The starting design is an 85-residue minibinder modelled against a DUF2750 domain-containing protein from Salinimonas. Its first two helices rest on the target's N-terminal helices, a short strand pairs with a target strand, and a later helix covers a neighboring patch.

Target sequence: MFPETITTTLSSAIVKQAASLDASQRQELFLHYVEKAGQIWMKQGRDGYVMIAPDQAEAVADFSAILPLWPHKDLVHLWAPANSQDSEPANVSLDDFCETWLPGLQKNNIGLLLFPTDEDAGVVLSADELSDSLFESDNKRG

Starting binder sequence: SRELMLYFFSGLTEQEKKENFQELLNFFYFITGEEGVTEEEFKEILKLAAKTEPRPKKKRKYSNVVQVSKKEMNERIFGKDYFKN

Here is the predicted structure of the unmutated complex.
Amino acid sequence: MFPETITTTLSSAIVKQAASLDASQRQELFLHYVEKAGQIWMKQGRDGYVMIAPDQAEAVADFSAILPLWPHKDLVHLWAPANSQDSEPANVSLDDFCETWLPGLQKNNIGLLLFPTDEDAGVVLSADELSDSLFESDNKRG
Amino acid sequence: SRELMLYFFSGLTEQEKKENFQELLNFFYFITGEEGVTEEEFKEILKLAAKTEPRPKKKRKYSNVVQVSKKEMNERIFGKDYFKN
């Protein structure tokens, strides 16, 4: 069976190409991949979850904080800002994320940054927008 | 999703395509959900993938990166009612 959690590791060719995509392409890859894998990855350091504080200079000033997400543990390292040293990938199941995290993230106005890299941060969605996008990726009806 | 995968494959060298053929086919299936794509059809898909350079025009970076403790994150996620009695 090839389509398990899309393997425990990604080949360097796949990692390289995923990192080369633009922000909207990484968003699309993120959505499709997590639907099949059933897992969402975050970056966690010794003091907790790595997040982005509000930045009034950018279009994302409406969020109280931004939580970066990745579709696979081998892609998390593509974004490694200074305050994330010694961090590791940490995962949550897609079901748990949608059921317990997204409602709170929406209530507290926390945005989701999809698949950032050091070269380009990426698309930010609200929890409701991400929830809607994940529901649309359901293949049952296809 | 097909369009995404064509862009994705366009940056691979011929050697990378040959060395990783099965993984790329599996990845194509995983992203597109299309079953029944034969190896011959996938070879044609790889040939059709044109090299397309993204426009790395503006790179957005966030300099205000922090760590939020698990306890603080739980309070922010659950919004544990402010006890404003």

All structures and outcomes here come from computation, with nothing measured by experiment. Each round is compared with the working design, the best so far, and every change is made in the binder.

Q: F30 rests on target I6, Y33, K36 and A37, while V66 pairs its backbone with target M51. What do F30L and V66F do?

A: They come out ahead in the prediction and are kept. L30 shifts toward target E4 and T5, and F66 holds the pairing while adding target I52. Broader nonpolar packing may help, though neither change is isolated.

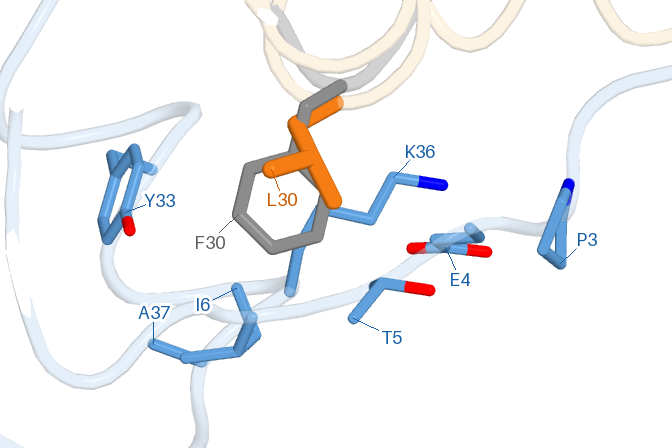
F30L near target I6, Y33 and K36, with the old side chain gray, the new one orange and target residues blue. Throughout, dashed lines are the polar contacts of just the one model drawn; the text counts only contacts that most of the models share.

Q: L12 touches target A13 and Q17, and R55 forms a salt bridge with target D22. How do L12V and R55Y fare?

A: The pair is computed to be strongly unfavorable and is dropped. V12 reaches only target Q17, and Y55 merely grazes D22. Lost charge pairing and thinner packing are plausible causes.

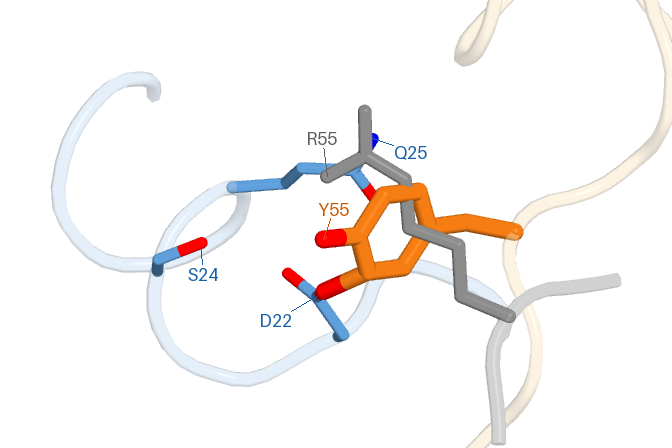
R55Y near target D22 and Q25.

Q: N26 hydrogen-bonds to target T5, and Y62 lies against target I52, E58, L113 and A121. What follows from N26E and Y62R?

A: The variant falls behind in the prediction and is discarded. Neither new residue holds a contact, and binder R60 loses its backbone bond to target A121. Arginine may suit that largely nonpolar patch poorly.

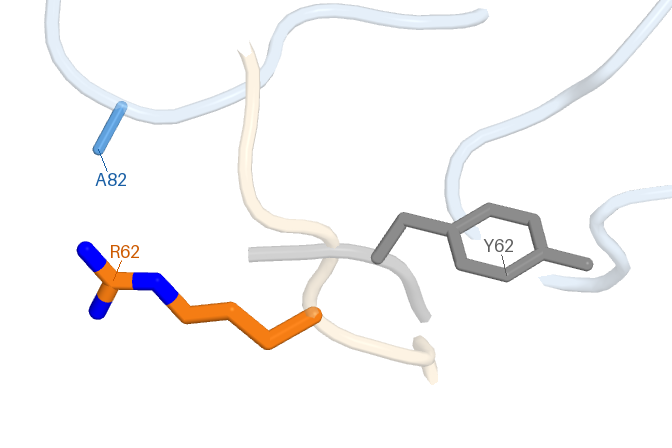
Y62R near target A82, with the old binder laid onto the new pose.

Q: V65 sits on target W79 and P81, while D81 has no lasting contact. What about V65Y and D81P?

A: This round is computed to be favorable, and both changes join the working design. Y65 keeps the same partners, the proline stays off the target, and binder K80 gains a hydrogen bond to target T100. Tyrosine may cover its partners better, or proline may steady its loop.

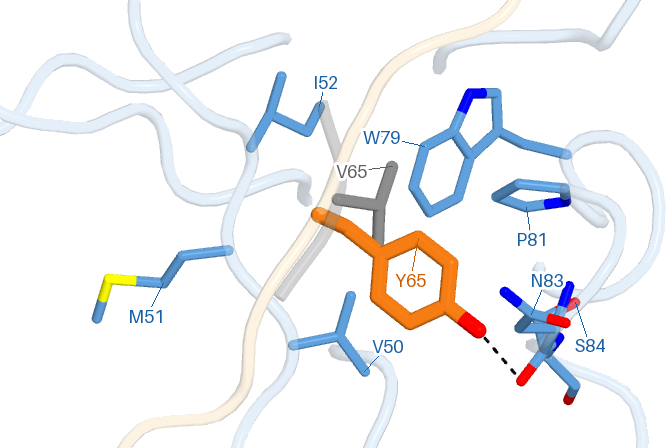
V65Y near target W79, P81 and N83.

Q: Y7 grazes target Q25, and Q67 hydrogen-bonds to the backbone of target R46, D47 and G48. Where do Y7F and Q67K land?

A: They come out about level in the prediction and are not adopted. F7 meets target L21 and Q25, while K67 trades those bonds for a salt bridge with target D86. Gains and losses may cancel.

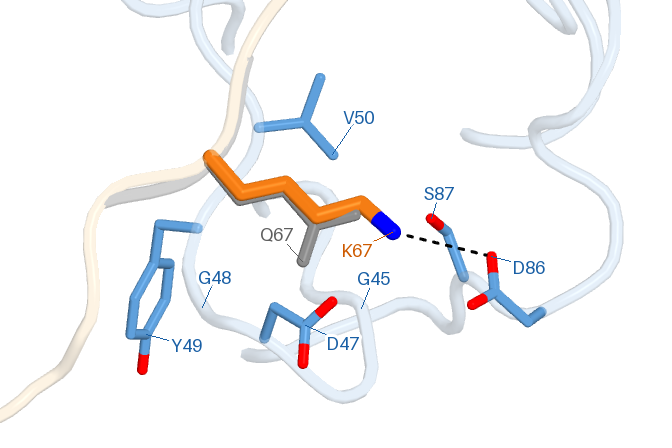
Q67K near target D47, G48 and D86.

Q: F8 and L12 meet the target around Q17, I31 touches target H32 and Y33, and F78 touches target T100 and W101. What comes of F8W, L12F, I31T and F78Y?

A: The set finishes far behind in the prediction. W8 loses a backbone hydrogen bond to target Q17, T31 makes only faint contact, and Y78 leaves target W101. Small, polar threonine probably fills its site poorly, but the blame may be shared.

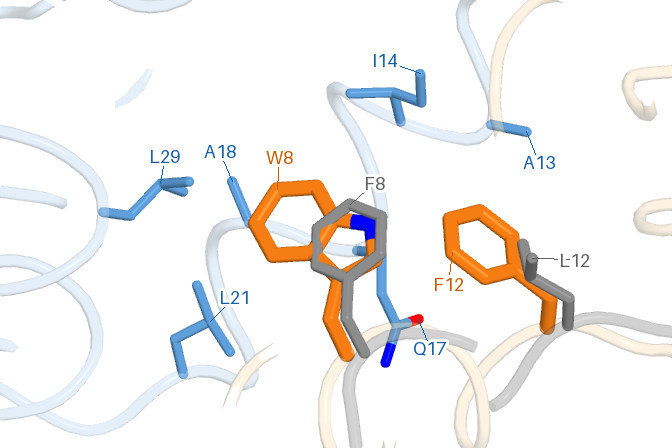
F8W and L12F near target I14, Q17 and L21.

Q: L24 leans on target I14, and F78 on target T100 and W101. How do L24M and F78A compare?

A: They are computed to be very unfavorable. M24 only brushes target I14, A78 only brushes T100, and binder K80 and Y82 lose hydrogen bonds. Removing the ring may loosen the binder's tail.

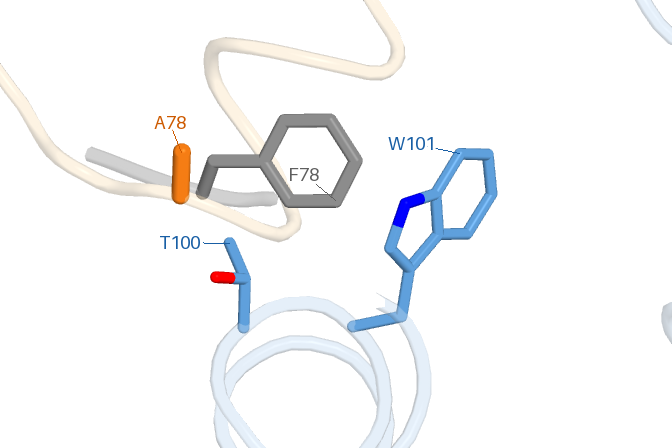
F78A near target T100 and W101.

Q: N20 skims target S11 and A13, E35 sits near the like-charged target E4, P54 has no steady partner, and F83 touches target Y49 and W101. What do N20I, E35A, P54F and F83L yield?

A: The design comes out behind in the prediction. I20, A35 and F54 gain contacts, but L83 loses target W101 and binder K80 leaves target T100. Losses at the tail may outweigh the gains.

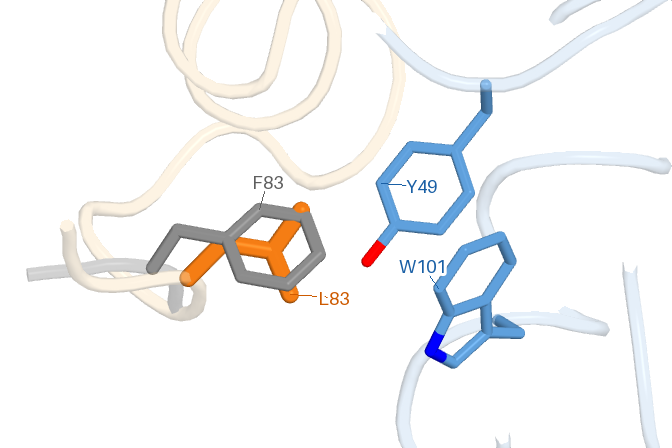
F83L near target Y49 and W101.

Q: F8 nestles among target I14, L21 and L29, E16 pairs with target K16, I31 touches target H32 and Y33, and V68 covers target M51. What happens with F8W, E16Q, I31A and V68S?

A: The combination is computed to be highly unfavorable. The binder cannot be placed reliably, so its new contacts are unknown. Removing a charge and shrinking two nonpolar side chains may cost too much.

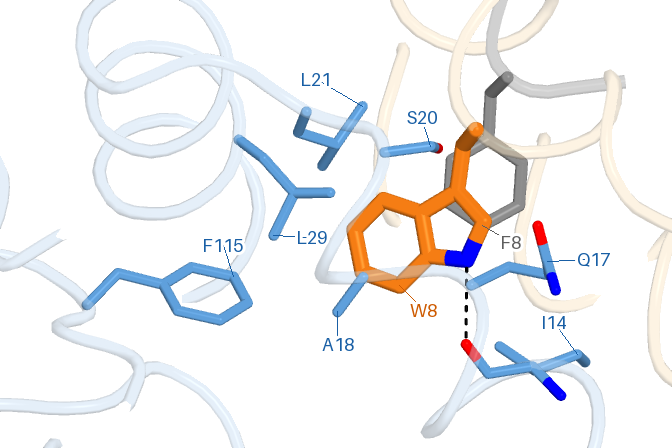
F8W with target I14, Q17, L21 and L29.

Q: N26 bonds to target T5, Y62 now skims target Q56, Q67 grips the target's R46–G48 turn, and F83 meets target Y49 and W101. What about N26F, Y62H, Q67F and F83T?

A: The prediction puts them far behind. F26 finds nonpolar partners, but H62 makes little contact, F67 loses the bonds to the turn and T83 disengages. Phenylalanine's lack of hydrogen-bonding groups at 67 likely contributes.

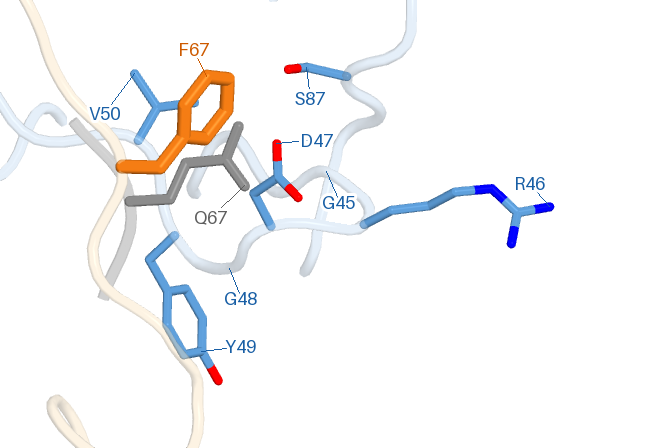
Q67F near target D47, G48 and V50.

Q: L30 contacts target E4, I6, Y33 and K36, and F78 contacts target T100 and W101. How do L30F and F78Y perform?

A: Together they are computed to be unfavorable. F30 regains target A37, but binder N26 loses its bond to target T5, and Y78 again leaves target W101. Either the bulk at 30 or the added hydroxyl could be responsible.

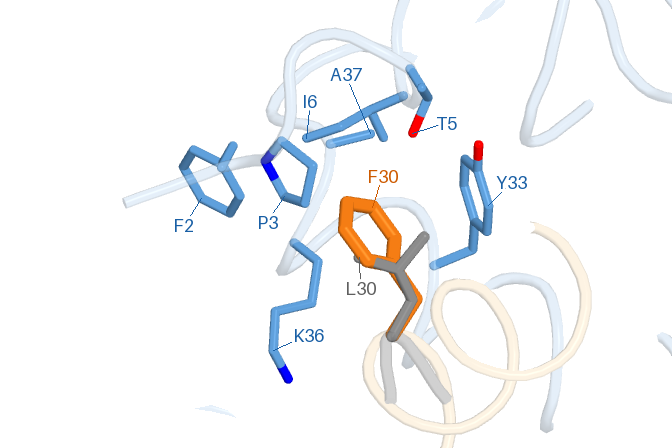
L30F near target I6, Y33 and A37.

Q: E3 and R55 currently lack steady partners, K61 skims target D118 and E119, and the R76 backbone bonds to target N108. What do E3I, R55K, K61H and R76K bring?

A: They come out ahead in the prediction, and all are carried forward. H61 hydrogen-bonds to the target D118 backbone, and binder K55 and K57 settle against target D22. I3 stays free and K76 keeps the backbone bond, so a better-seated loop is a plausible explanation.

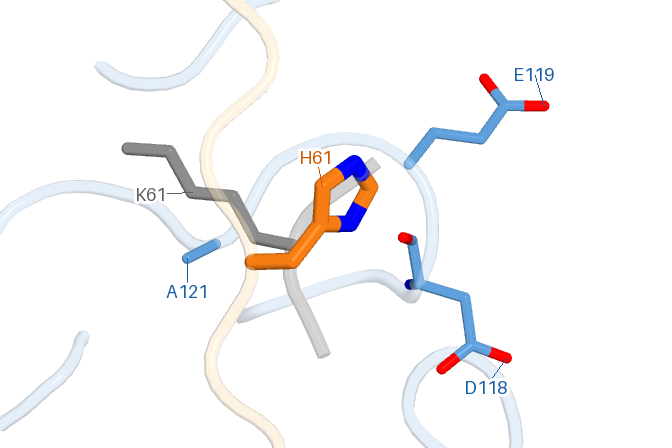
K61H near target D118, E119 and A121.

Q: Q67 holds the target's R46–G48 turn, and F83 rests on target Y49 and W101. What results from Q67N and F83E?

A: This pair ends up behind in the prediction. N67 retains only a touch on target D47, and E83 has no stable partner. Asparagine is probably too short, and glutamate ill suited to the aromatic patch.

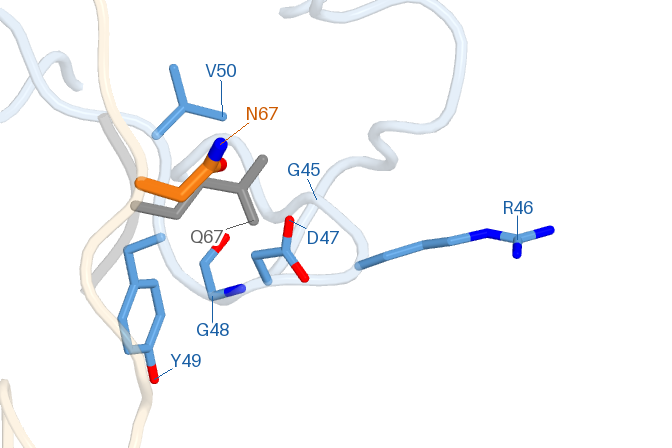
Q67N near target R46, D47 and G48.

Q: E23 hydrogen-bonds to target S11, and L30 touches target I6, Y33 and K36. How do E23L and L30V turn out?

A: They are computed to be strongly unfavorable. L23 loses the hydrogen bonds, and V30 swaps target I6 for T5. A lost polar anchor and valine's weaker helix preference could both matter.

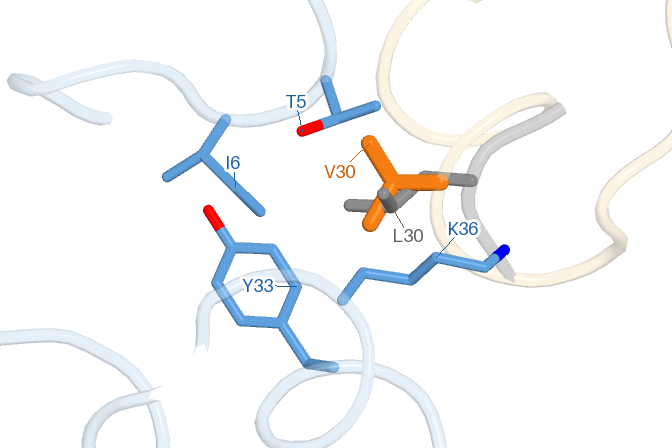
L30V near target T5, I6, Y33 and K36.

Q: L12 touches target Q17, I31 touches target L29, H32 and Y33, and Q67 bonds to the target turn that S69 skims. What follows L12I, I31M, Q67M and S69M?

A: The variant lands far behind in the prediction. I12 and M31 keep their partners, but M67 now pairs with target M51, and M69 with target G48 and Y49. The strand has slipped out of its original register, which probably hurts.

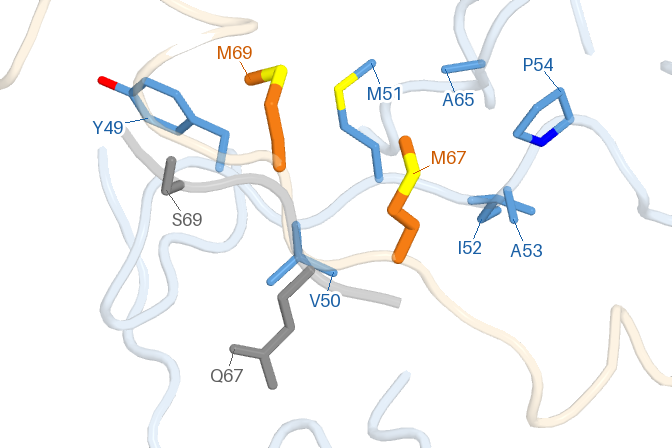
Q67M and S69M near target Y49 and M51, with the old binder laid onto the new pose.

Q: G11 skims target K16 and Q17, E16 pairs with target K16, F27 sits on target I14, L29 and Y33, and Y82 bonds to target D96 and W101. What about G11D, E16P, F27Y and Y82P?

A: These changes are computed to be very unfavorable, and no trustworthy placement emerges. Contacts cannot explain the result, though proline may disturb the second helix and cannot replace either polar side chain.

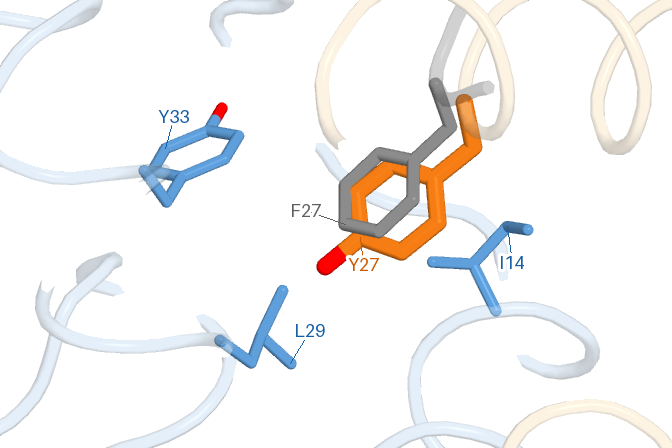
F27Y with target I14, L29 and Y33.

Q: L12 meets target Q17, F27 meets target I14, L29 and Y33, Q67 holds the target turn, and K76 bonds to target N108. Where do L12W, F27H, Q67N and K76R lead?

A: They come out far behind in the prediction. W12 and H27 add hydrogen bonds and R76 keeps its own, but H27 loses target L29 and N67 its bonds to the turn. The new bonds apparently cannot compensate.

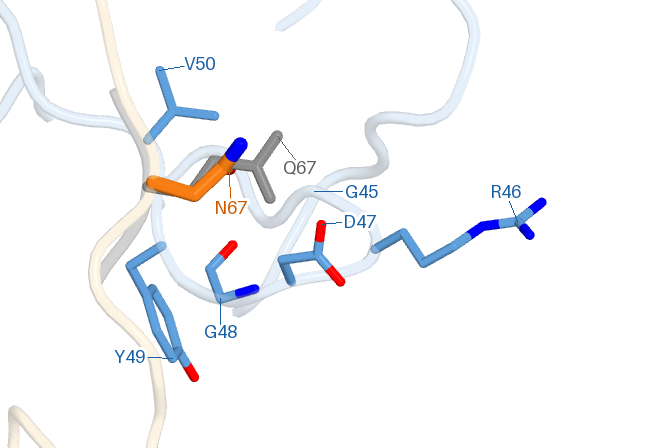
Q67N near target G45, D47 and G48.

Q: K55 touches target D22, R60 bonds to target A121 and G122, Y65 engages target V50, P81 and N83, and Y82 bonds to target D96 and W101. How do K55A, R60Q, Y65S and Y82F fare?

A: The round is computed to be unfavorable. A55 hardly reaches the target, Q60 keeps only target A121, S65 keeps only target P81, and F82 disengages. The hydroxyl at 82 may anchor the tail, though its share is not isolated.

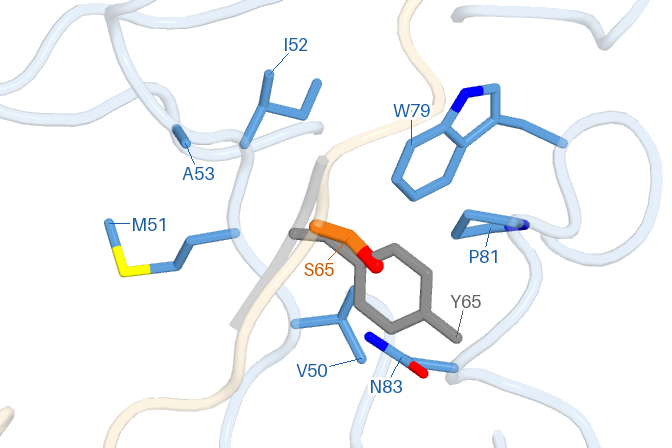
Y65S near target V50, P81 and N83.

Q: F27 and I31 share target L29 and Y33, Q67 bonds to the target turn, and M73 covers target M51 and W101. What do F27Y, I31V, Q67L and M73Q produce?

A: The prediction leaves them far behind. Y27 keeps its partners, V31 loses target Y33, Q73 loses contact, and L67 pairs with target M51. The strand has slipped again, suggesting that glutamine at 67 helps set its register.

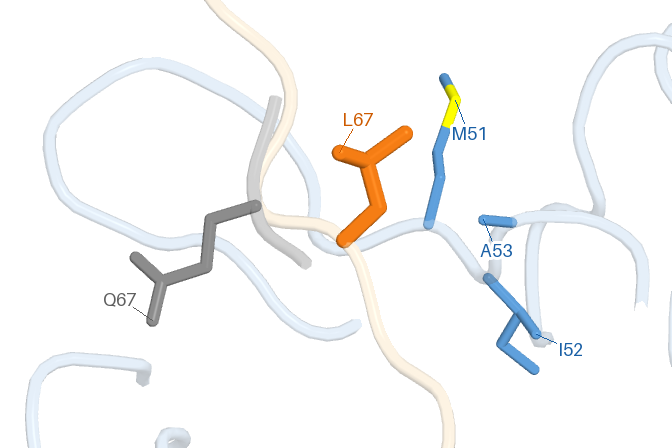
Q67L near target M51, I52 and A53, with the old binder laid onto the new pose.

The best design overall carries E3I, F30L, R55K, K61H, V65Y, V66F, R76K and D81P. It comes out far ahead of the start in the prediction, with a confidently modelled interface.

Final binder sequence: SRILMLYFFSGLTEQEKKENFQELLNFFYLITGEEGVTEEEFKEILKLAAKTEPKPKKKRHYSNYFQVSKKEMNEKIFGKPYFKN

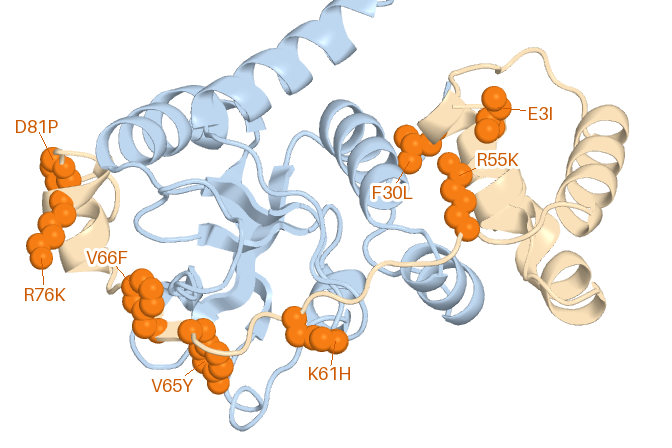
The final complex, with the target pale blue, the binder pale orange and side chains that differ from the start as orange spheres.

Because changes came in groups, single-position preferences are inferences. Against the target's N-terminal helices, the predictions favor a nonpolar binder face of L4, F8, L24, F27, L30 and I31. Acidic side chains at binder 16 and 23 border it, engaging target K16 and S11.

In the middle, they favor a binder loop that bonds to the target backbone through R60 and H61, then a strand with aromatics at 65 and 66, paired through 66 and 68 with target M51 and Y49. Glutamine at 67 suits the target's R46–G48 turn, and only lysine, alongside Y7F, kept level with it. Around target W101, they favor large nonpolar or aromatic binder residues: M73, I77, F78, F83 and the hydrogen-bonding Y82.

The predictions argue against small or polar replacements at 31, 73, 78 and 83, arginine at 62, removing the polar groups at 16, 23 and 82, and shorter or nonpolar side chains at 67.